# Mutating a nanobody against a bacterial aminotransferase

The target is a bacterial aminotransferase: MILCNPSNPSGKVFSRAELQIIADFAIKYDTFVITDEVYEHIVYEPYEHVYFASLPGVADRTISCSSLSKTYSITGWRLGYAIAPPHITENIRKVHDFLTVGAAAPLQEAAVTALNFGDDYYRDLQAHYAAKRDFFLQGLKKLGLKHTVPQGAYYVMVDISEFGVTDDLKFCEWLAQEIGVAAVPCSSFFKNNVNHLIRFHFAKNIETLAEALKRLERLQSVSRPKW

The starting nanobody, numbered sequentially rather than by an antibody scheme: EVQLLESGGGEVQPGGSLRLSCAASGFTNPNPDDSWYRQAPGKQREWVSVISYKGHTFYAESVKGRFTISRDNAKNTLYLQMSSLRAEDTAVYYCAKFDDDDDGYPKIYWGQGTLVTVKP

Modelled complex:
Amino acid sequence: MILCNPSNPSGKVFSRAELQIIADFAIKYDTFVITDEVYEHIVYEPYEHVYFASLPGVADRTISCSSLSKTYSITGWRLGYAIAPPHITENIRKVHDFLTVGAAAPLQEAAVTALNFGDDYYRDLQAHYAAKRDFFLQGLKKLGLKHTVPQGAYYVMVDISEFGVTDDLKFCEWLAQEIGVAAVPCSSFFKNNVNHLIRFHFAKNIETLAEALKRLERLQSVSRPKW
Amino acid sequence: EVQLLESGGGEVQPGGSLRLSCAASGFTNPNPDDSWYRQAPGKQREWVSVISYKGHTFYAESVKGRFTISRDNAKNTLYLQMSSLRAEDTAVYYCAKFDDDDDGYPKIYWGQGTLVTVKP
């Protein structure tokens, strides 16, 4: 079982009660759980990140994965870590040593420096992304676009049903070409036919977010895009 | 060596006005985004306003139309003109300078804060 919390693209942060339901299923069916918690430090008030491995009875069956890329803005460095019981980590190390050469030494030294940051860094990070979220959502609301309110991470989904289209990929291509704003079709994240949602991210400087919102104003004069 | 010092806080009646100042020293980035944040008792620090490196101003919805951010680059001073103050505006106000480009680590420089109290 793979669990992403906080979630991309929805920005959902799972409560302790919601995670306990998943934990109970994992215990009942004797299942390993791999968690992707890369956004663990990008969580907005009043929500808090609950680590799945901390729940009763699941520590011995949980592999907690995270990355340095989202917290420390180093996505291109491909640095991350896993936390699991010794008998699992021993096997992970054997596979890792067989498959990879390892990360470059200068990048590993920078990562050690980042991991030594105090609680002030994480508080500042949360304040930073919360400001960008609030600014971007305020702009989307002013434009009359229906959108999600992310509880964590830095993604928002926008409902494009009002434009009378059923192809989110074509809408995103048209949006990039004609409006000049990049988005991701949410059909790429869901098994079933979810074709009415697109994803924006707000991990950009304020001027870039403001320019995107200014360009999106043109949607107010578009009843049905043509491609 | 970067220092930000807020001033101009105090007590005010509802509907009143205050002007906050933030004197900066030791900052070497010529083009930061300058921001005001506030923190009410028992809450997380929240964004209030930003003036971008291009000089464009942006506001949280709760203060839009009542607060005005400005800066004087010659004096290296950031301002927040607050008017039509409400009880909900009671908080410690922080200036912040944001530098998000050099070594892949976002850096936010904070002042120590100035208290604004709007009497009920």

All structures and outcomes here were computed rather than measured, and real binding may differ.

## 1. Tyr53 to His and Pro106 to Ser

The model suggested that mutating Tyr53 to His and Pro106 to Ser left affinity about where it was. In CDR2, Tyr53 had rested against target Glu207, which the smaller histidine only grazed. In CDR3, Pro106 had brushed target Ser73 and Tyr121, whereas serine found no lasting partner.

The pose shifted, and binder Tyr105 lost its contact with target Phe117. These contacts seemed to matter little, and the starting nanobody remained the working design.

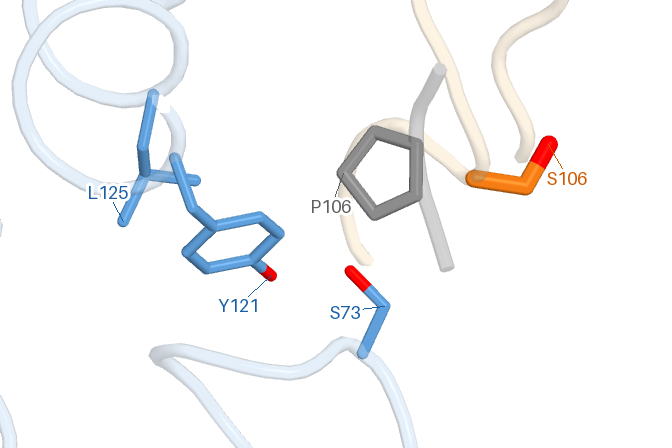
Pro106 to Ser, with the old side chain in gray, the new one in orange, and target Ser73, Tyr121 and Leu125 in blue. Here and below, any dashes link polar atoms that lie close in one sampled model; a bond that most other predictions lack is treated as absent in the text.

## 2. His56 to Asn, Phe58 to Tyr and Ile108 to Leu

For His56 to Asn, Phe58 to Tyr and Ile108 to Leu together, predicted affinity improved on the working design. In CDR2, Tyr58 kept the phenylalanine's packing against target Phe135, Ile206 and Ala210, and added packing and a hydrogen bond with target Glu207. Asn56 hydrogen-bonded to that glutamate as histidine had. In CDR3, Leu108 lay against target Asp124 and His128, like the isoleucine before it.

Tyrosine suits a hydrophobic patch bordered by a carboxylate, since its ring can cover the patch while its hydroxyl donates a hydrogen bond. That may explain the gain, although no mutation was tested alone. All three were carried forward.

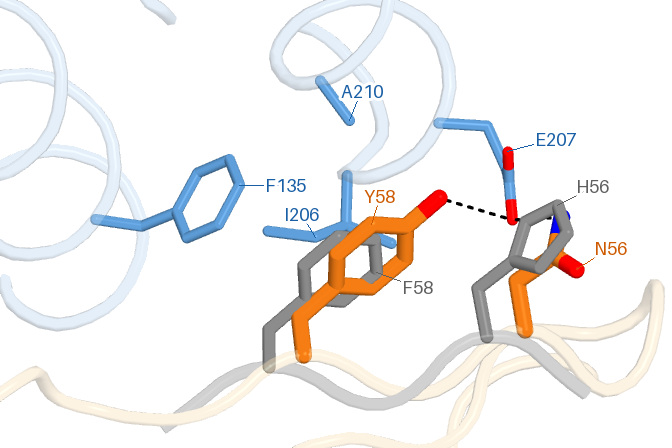
Phe58 to Tyr and His56 to Asn, with target Phe135, Ile206, Glu207 and Ala210.

## 3. Tyr105 to Leu

The Tyr105 to Leu variant's predicted affinity was essentially maintained. This CDR3 tyrosine had leaned on target Phe117, and leucine kept that contact while also reaching target Tyr72. An aliphatic side chain apparently served about as well as a ring here. The working design kept Tyr105.

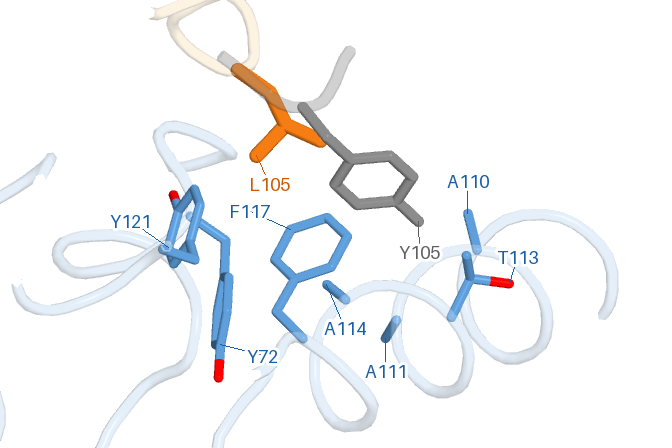
Tyr105 to Leu, with target residues including Tyr72, Ala114 and Phe117.

## 4. Asn56 to Arg

The computed consequence of Asn56 to Arg was greatly weakened binding. Asparagine had sat against target Glu207 and hydrogen-bonded to it, but with arginine the nanobody could no longer be placed reliably on the target.

A positive charge beside a glutamate looks attractive, yet a salt bridge also needs suitable geometry. Arginine may have been too long for a site that accepted histidine and asparagine. Asn56 stayed.

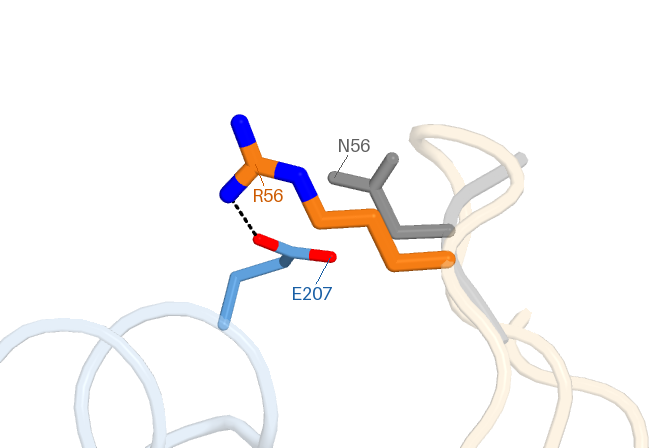
Asn56 to Arg, with target Glu207.

## 5. Tyr53 to Phe and Tyr105 to Ile

Carrying Tyr53 to Phe and Tyr105 to Ile, the nanobody was predicted to bind far worse than the working design. Tyr53 had contacted target Glu207, and Tyr105 target Phe117. The variant had no dependable pose from which to read new contacts.

Both mutations removed a hydroxyl, and isoleucine also introduced branching next to the backbone, unlike the leucine tolerated earlier. Either mutation, or the pair, could have been responsible, and neither was kept.

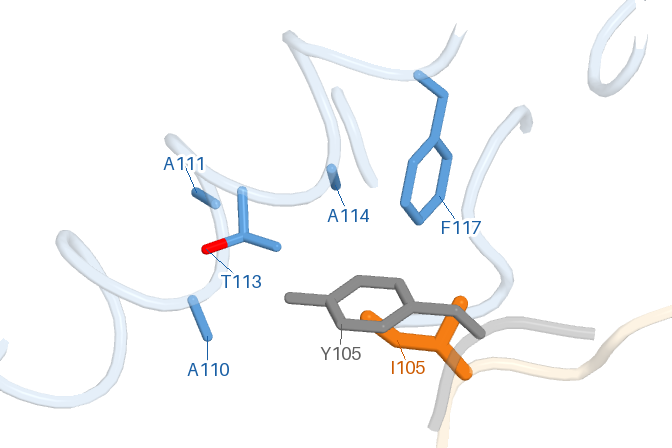
Tyr105 to Ile, with target residues including Ala110, Ala114 and Phe117.

## 6. Asp33 to Phe, Tyr58 to Leu and Tyr105 to Phe

Modelled binding after Asp33 to Phe, Tyr58 to Leu and Tyr105 to Phe was much weaker. Asp33, in CDR1, had only skimmed target Ile206. Tyr58 had covered the target's hydrophobic patch and bonded to its Glu207, while Tyr105 had met target Phe117.

No convincing complex emerged. Losing the ring at position 58 was a plausible cause, but this variant could not separate it from the added bulk at 33 or the missing hydroxyl at 105. The working design was unchanged.

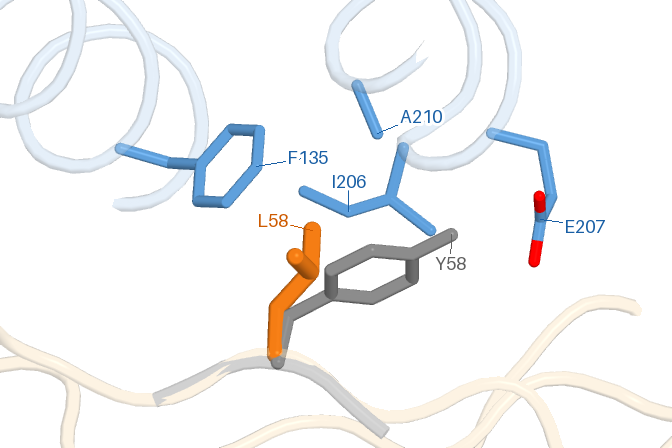
Tyr58 to Leu, overlaid on the earlier design's pose, with target Phe135, Ile206, Glu207 and Ala210.

## 7. Tyr58 to Thr

The model suggested that Tyr58 to Thr left affinity far lower than before. The nanobody's placement became uncertain with this mutation alone. Threonine retains a hydroxyl, but is probably too short to span target Phe135, Ile206 and Ala210 and reach Glu207 as tyrosine did. Tyr58 was retained.

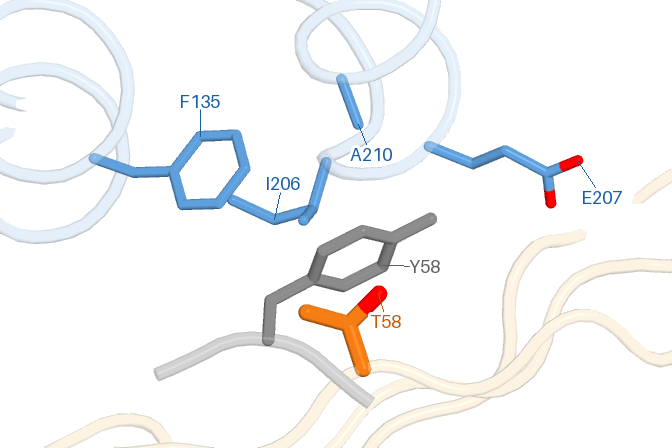
Tyr58 to Thr, with target Phe135, Ile206, Glu207 and Ala210.

## 8. Asp99 to Arg

For Asp99 to Arg, the affinity prediction was an improvement over the working design. Neither residue at this CDR3 position held a steady contact with the target, and the changes appeared elsewhere in the loop. Binder Asp102 gained hydrogen bonds to the backbone and side chain of target Asn205 and to target Thr208, while binder Phe98 came away from target His128.

Position 99 began a run of aspartates. Reversing its charge may have eased repulsion within the loop and let it settle differently against the target. Arg99 joined the working design.

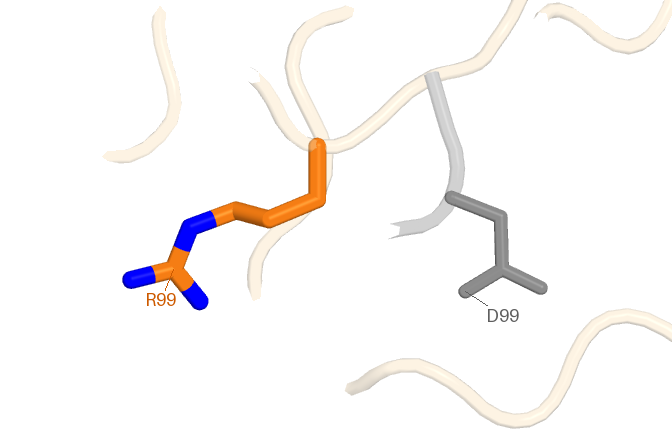
Asp99 to Arg, with the old binder overlaid on the new pose and no target residue near enough to draw.

## 9. Asp101 to Phe

The Asp101 to Phe variant's computed affinity held roughly steady. In CDR3, the aspartate had made glancing contact with target Lys204 and Asn205, and phenylalanine was similarly loose beside target Lys132 and Asn205. A hydrophobic ring generally helps when it becomes buried, which did not seem to happen here. The mutation was not adopted.

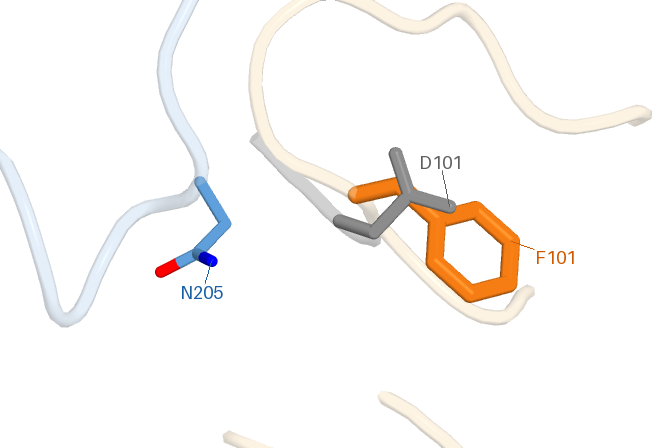
Asp101 to Phe, with target Asn205.

## 10. Tyr58 to Asn and Gly104 to Tyr

The expected consequence of Tyr58 to Asn with Gly104 to Tyr was sharply weakened binding. The model gave no trustworthy arrangement of the complex. Small, polar asparagine was unlikely to replace the ring on target Phe135, Ile206 and Ala210.

Gly104 had lightly touched target Ser73 and Lys132, and a tyrosine there could also have crowded or stiffened CDR3. The effects could not be separated, and both mutations were dropped.

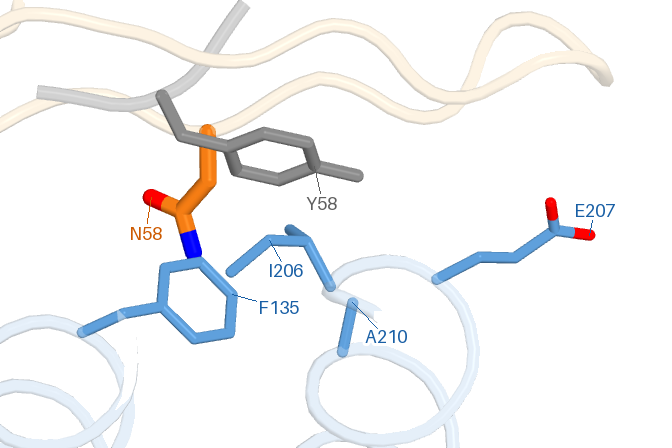
Tyr58 to Asn, with target Phe135, Ile206, Glu207 and Ala210.

## 11. Asn56 to Leu and Tyr58 to His

With Asn56 to Leu and Tyr58 to His, the nanobody was expected to bind much worse than the working design. Both original residues had hydrogen-bonded to target Glu207, and the variant lacked a well-defined pose.

Leucine's side chain cannot form such a bond. Histidine is aromatic, but smaller and more polar than tyrosine or phenylalanine, so it may have suited the hydrophobic patch poorly. Either could have contributed, and neither was carried forward.

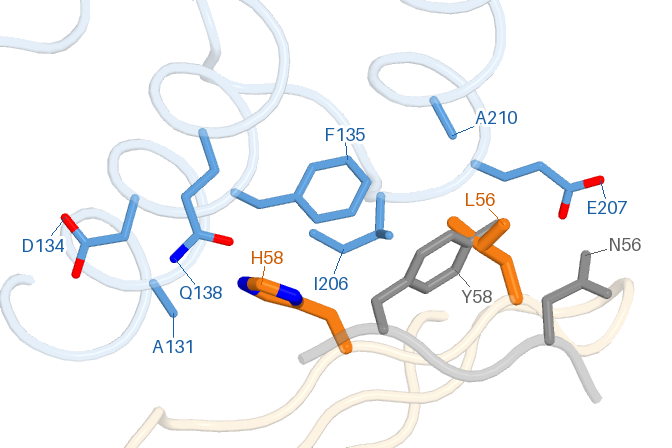
Tyr58 to His and Asn56 to Leu, with target residues including Phe135, Ile206, Glu207 and Ala210.

## 12. Tyr58 to Leu

Predicted binding after Tyr58 to Leu alone was far weaker. The complex could not be modelled with confidence, so this mutation was enough for a loss like that of variant 6.

Hydrophobicity by itself seemed insufficient against target Phe135, Ile206 and Ala210. Since phenylalanine had supported a pose without any hydroxyl, the broad, flat ring was probably what leucine lacked. The working design kept its tyrosine.

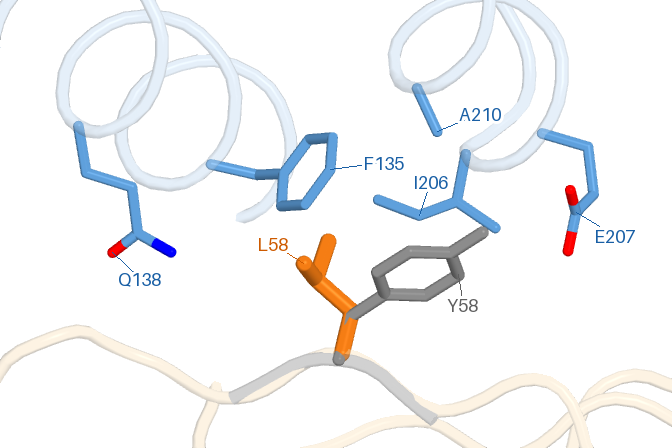
Tyr58 to Leu, overlaid on the earlier design's pose, with target Phe135, Gln138, Ile206, Glu207 and Ala210.

## 13. Thr57 to Ile and Tyr105 to Pro

The model suggested that Thr57 to Ile with Tyr105 to Pro left affinity higher than before. Position 57, in CDR2, had no persistent target contact with either side chain. By this stage Tyr105 lay against target Tyr121, Asp124, Leu125 and His128, with backbone-mediated hydrogen bonds to Ser73 and Leu125. Proline kept only the packing against Leu125.

Elsewhere, framework Gln44 gained contact with target Gln126, and binder Asp102 moved its packing from target Thr208 to Asn205. These contacts do not readily explain the gain. Proline may have restrained CDR3, or isoleucine may have steadied CDR2. Both entered the working design.

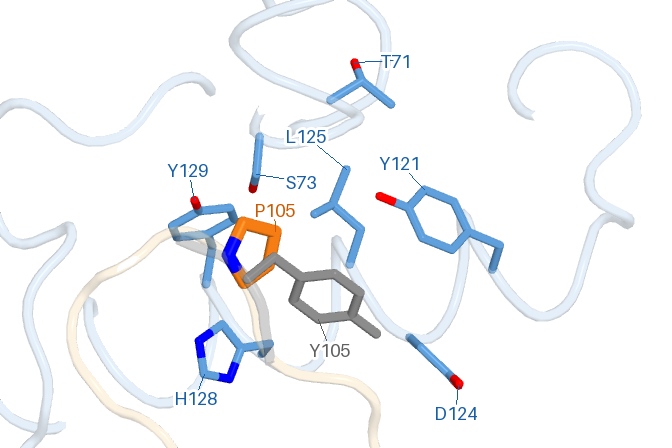
Tyr105 to Pro, with target residues including Ser73, Tyr121, Asp124, Leu125 and His128.

## 14. Tyr53 to Trp and Tyr59 to His

For Tyr53 to Trp and Tyr59 to His, predicted affinity showed little departure from the working design. In CDR2, tryptophan rested on target Glu207 as tyrosine had. Position 59 hydrogen-bonded to target Gln138 through its own backbone, which probably explains why the bond survived a new side chain. Neither mutation was kept.

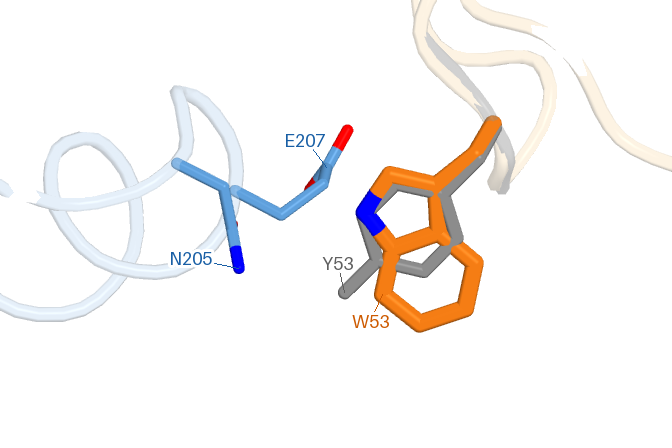
Tyr53 to Trp, with target Asn205 and Glu207.

## The resulting design

The best design came from variant 13, combining His56 to Asn, Thr57 to Ile, Phe58 to Tyr, Asp99 to Arg, Tyr105 to Pro and Ile108 to Leu. It was predicted to bind far better than the starting nanobody, with a confidently modelled interface.

Its sequence: EVQLLESGGGEVQPGGSLRLSCAASGFTNPNPDDSWYRQAPGKQREWVSVISYKGNIYYAESVKGRFTISRDNAKNTLYLQMSSLRAEDTAVYYCAKFRDDDDGPPKLYWGQGTLVTVKP

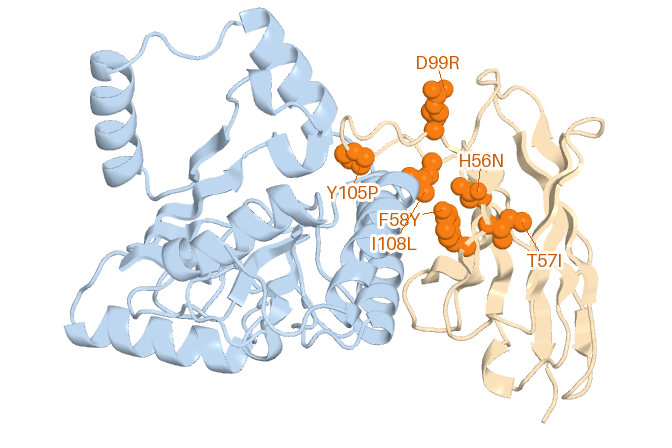
The final complex, with the target in pale blue, the binder in pale orange and side chains that differ from the start as orange spheres.

## What this target wants from a binder

The predictions favored a CDR2 that covered target Phe135, Ile206 and Ala210 while offering hydrogen bonds to Glu207. Tyrosine at binder position 58 did both. A compact hydrogen-bonding residue, asparagine or histidine, suited position 56, with binder Ser52, Tyr53 and Lys54 also gathered around the glutamate.

In CDR3, they favored arginine at 99, apparently for helping Asp102 reach target Asn205 and Thr208, and proline at 105, tested only alongside Ile57. In the final model, binder Asp100 also formed a salt bridge with target Lys132, and binder Pro106 rested on target His128.

The framework supplied further contacts, none tested by mutation. Its Tyr37 and Trp47 lay along the target helix bearing Ala127, Ala131 and Phe135, its Trp110 bonded to target Asp124, and its Gln44 to target Glu45 and Gln126.

The predictions argued most clearly against leucine or threonine at 58 and arginine at 56. Combinations containing asparagine or histidine at 58 also fared badly, as did Phe53 paired with Ile105. Larger rings at 53 and 101 brought no evident benefit.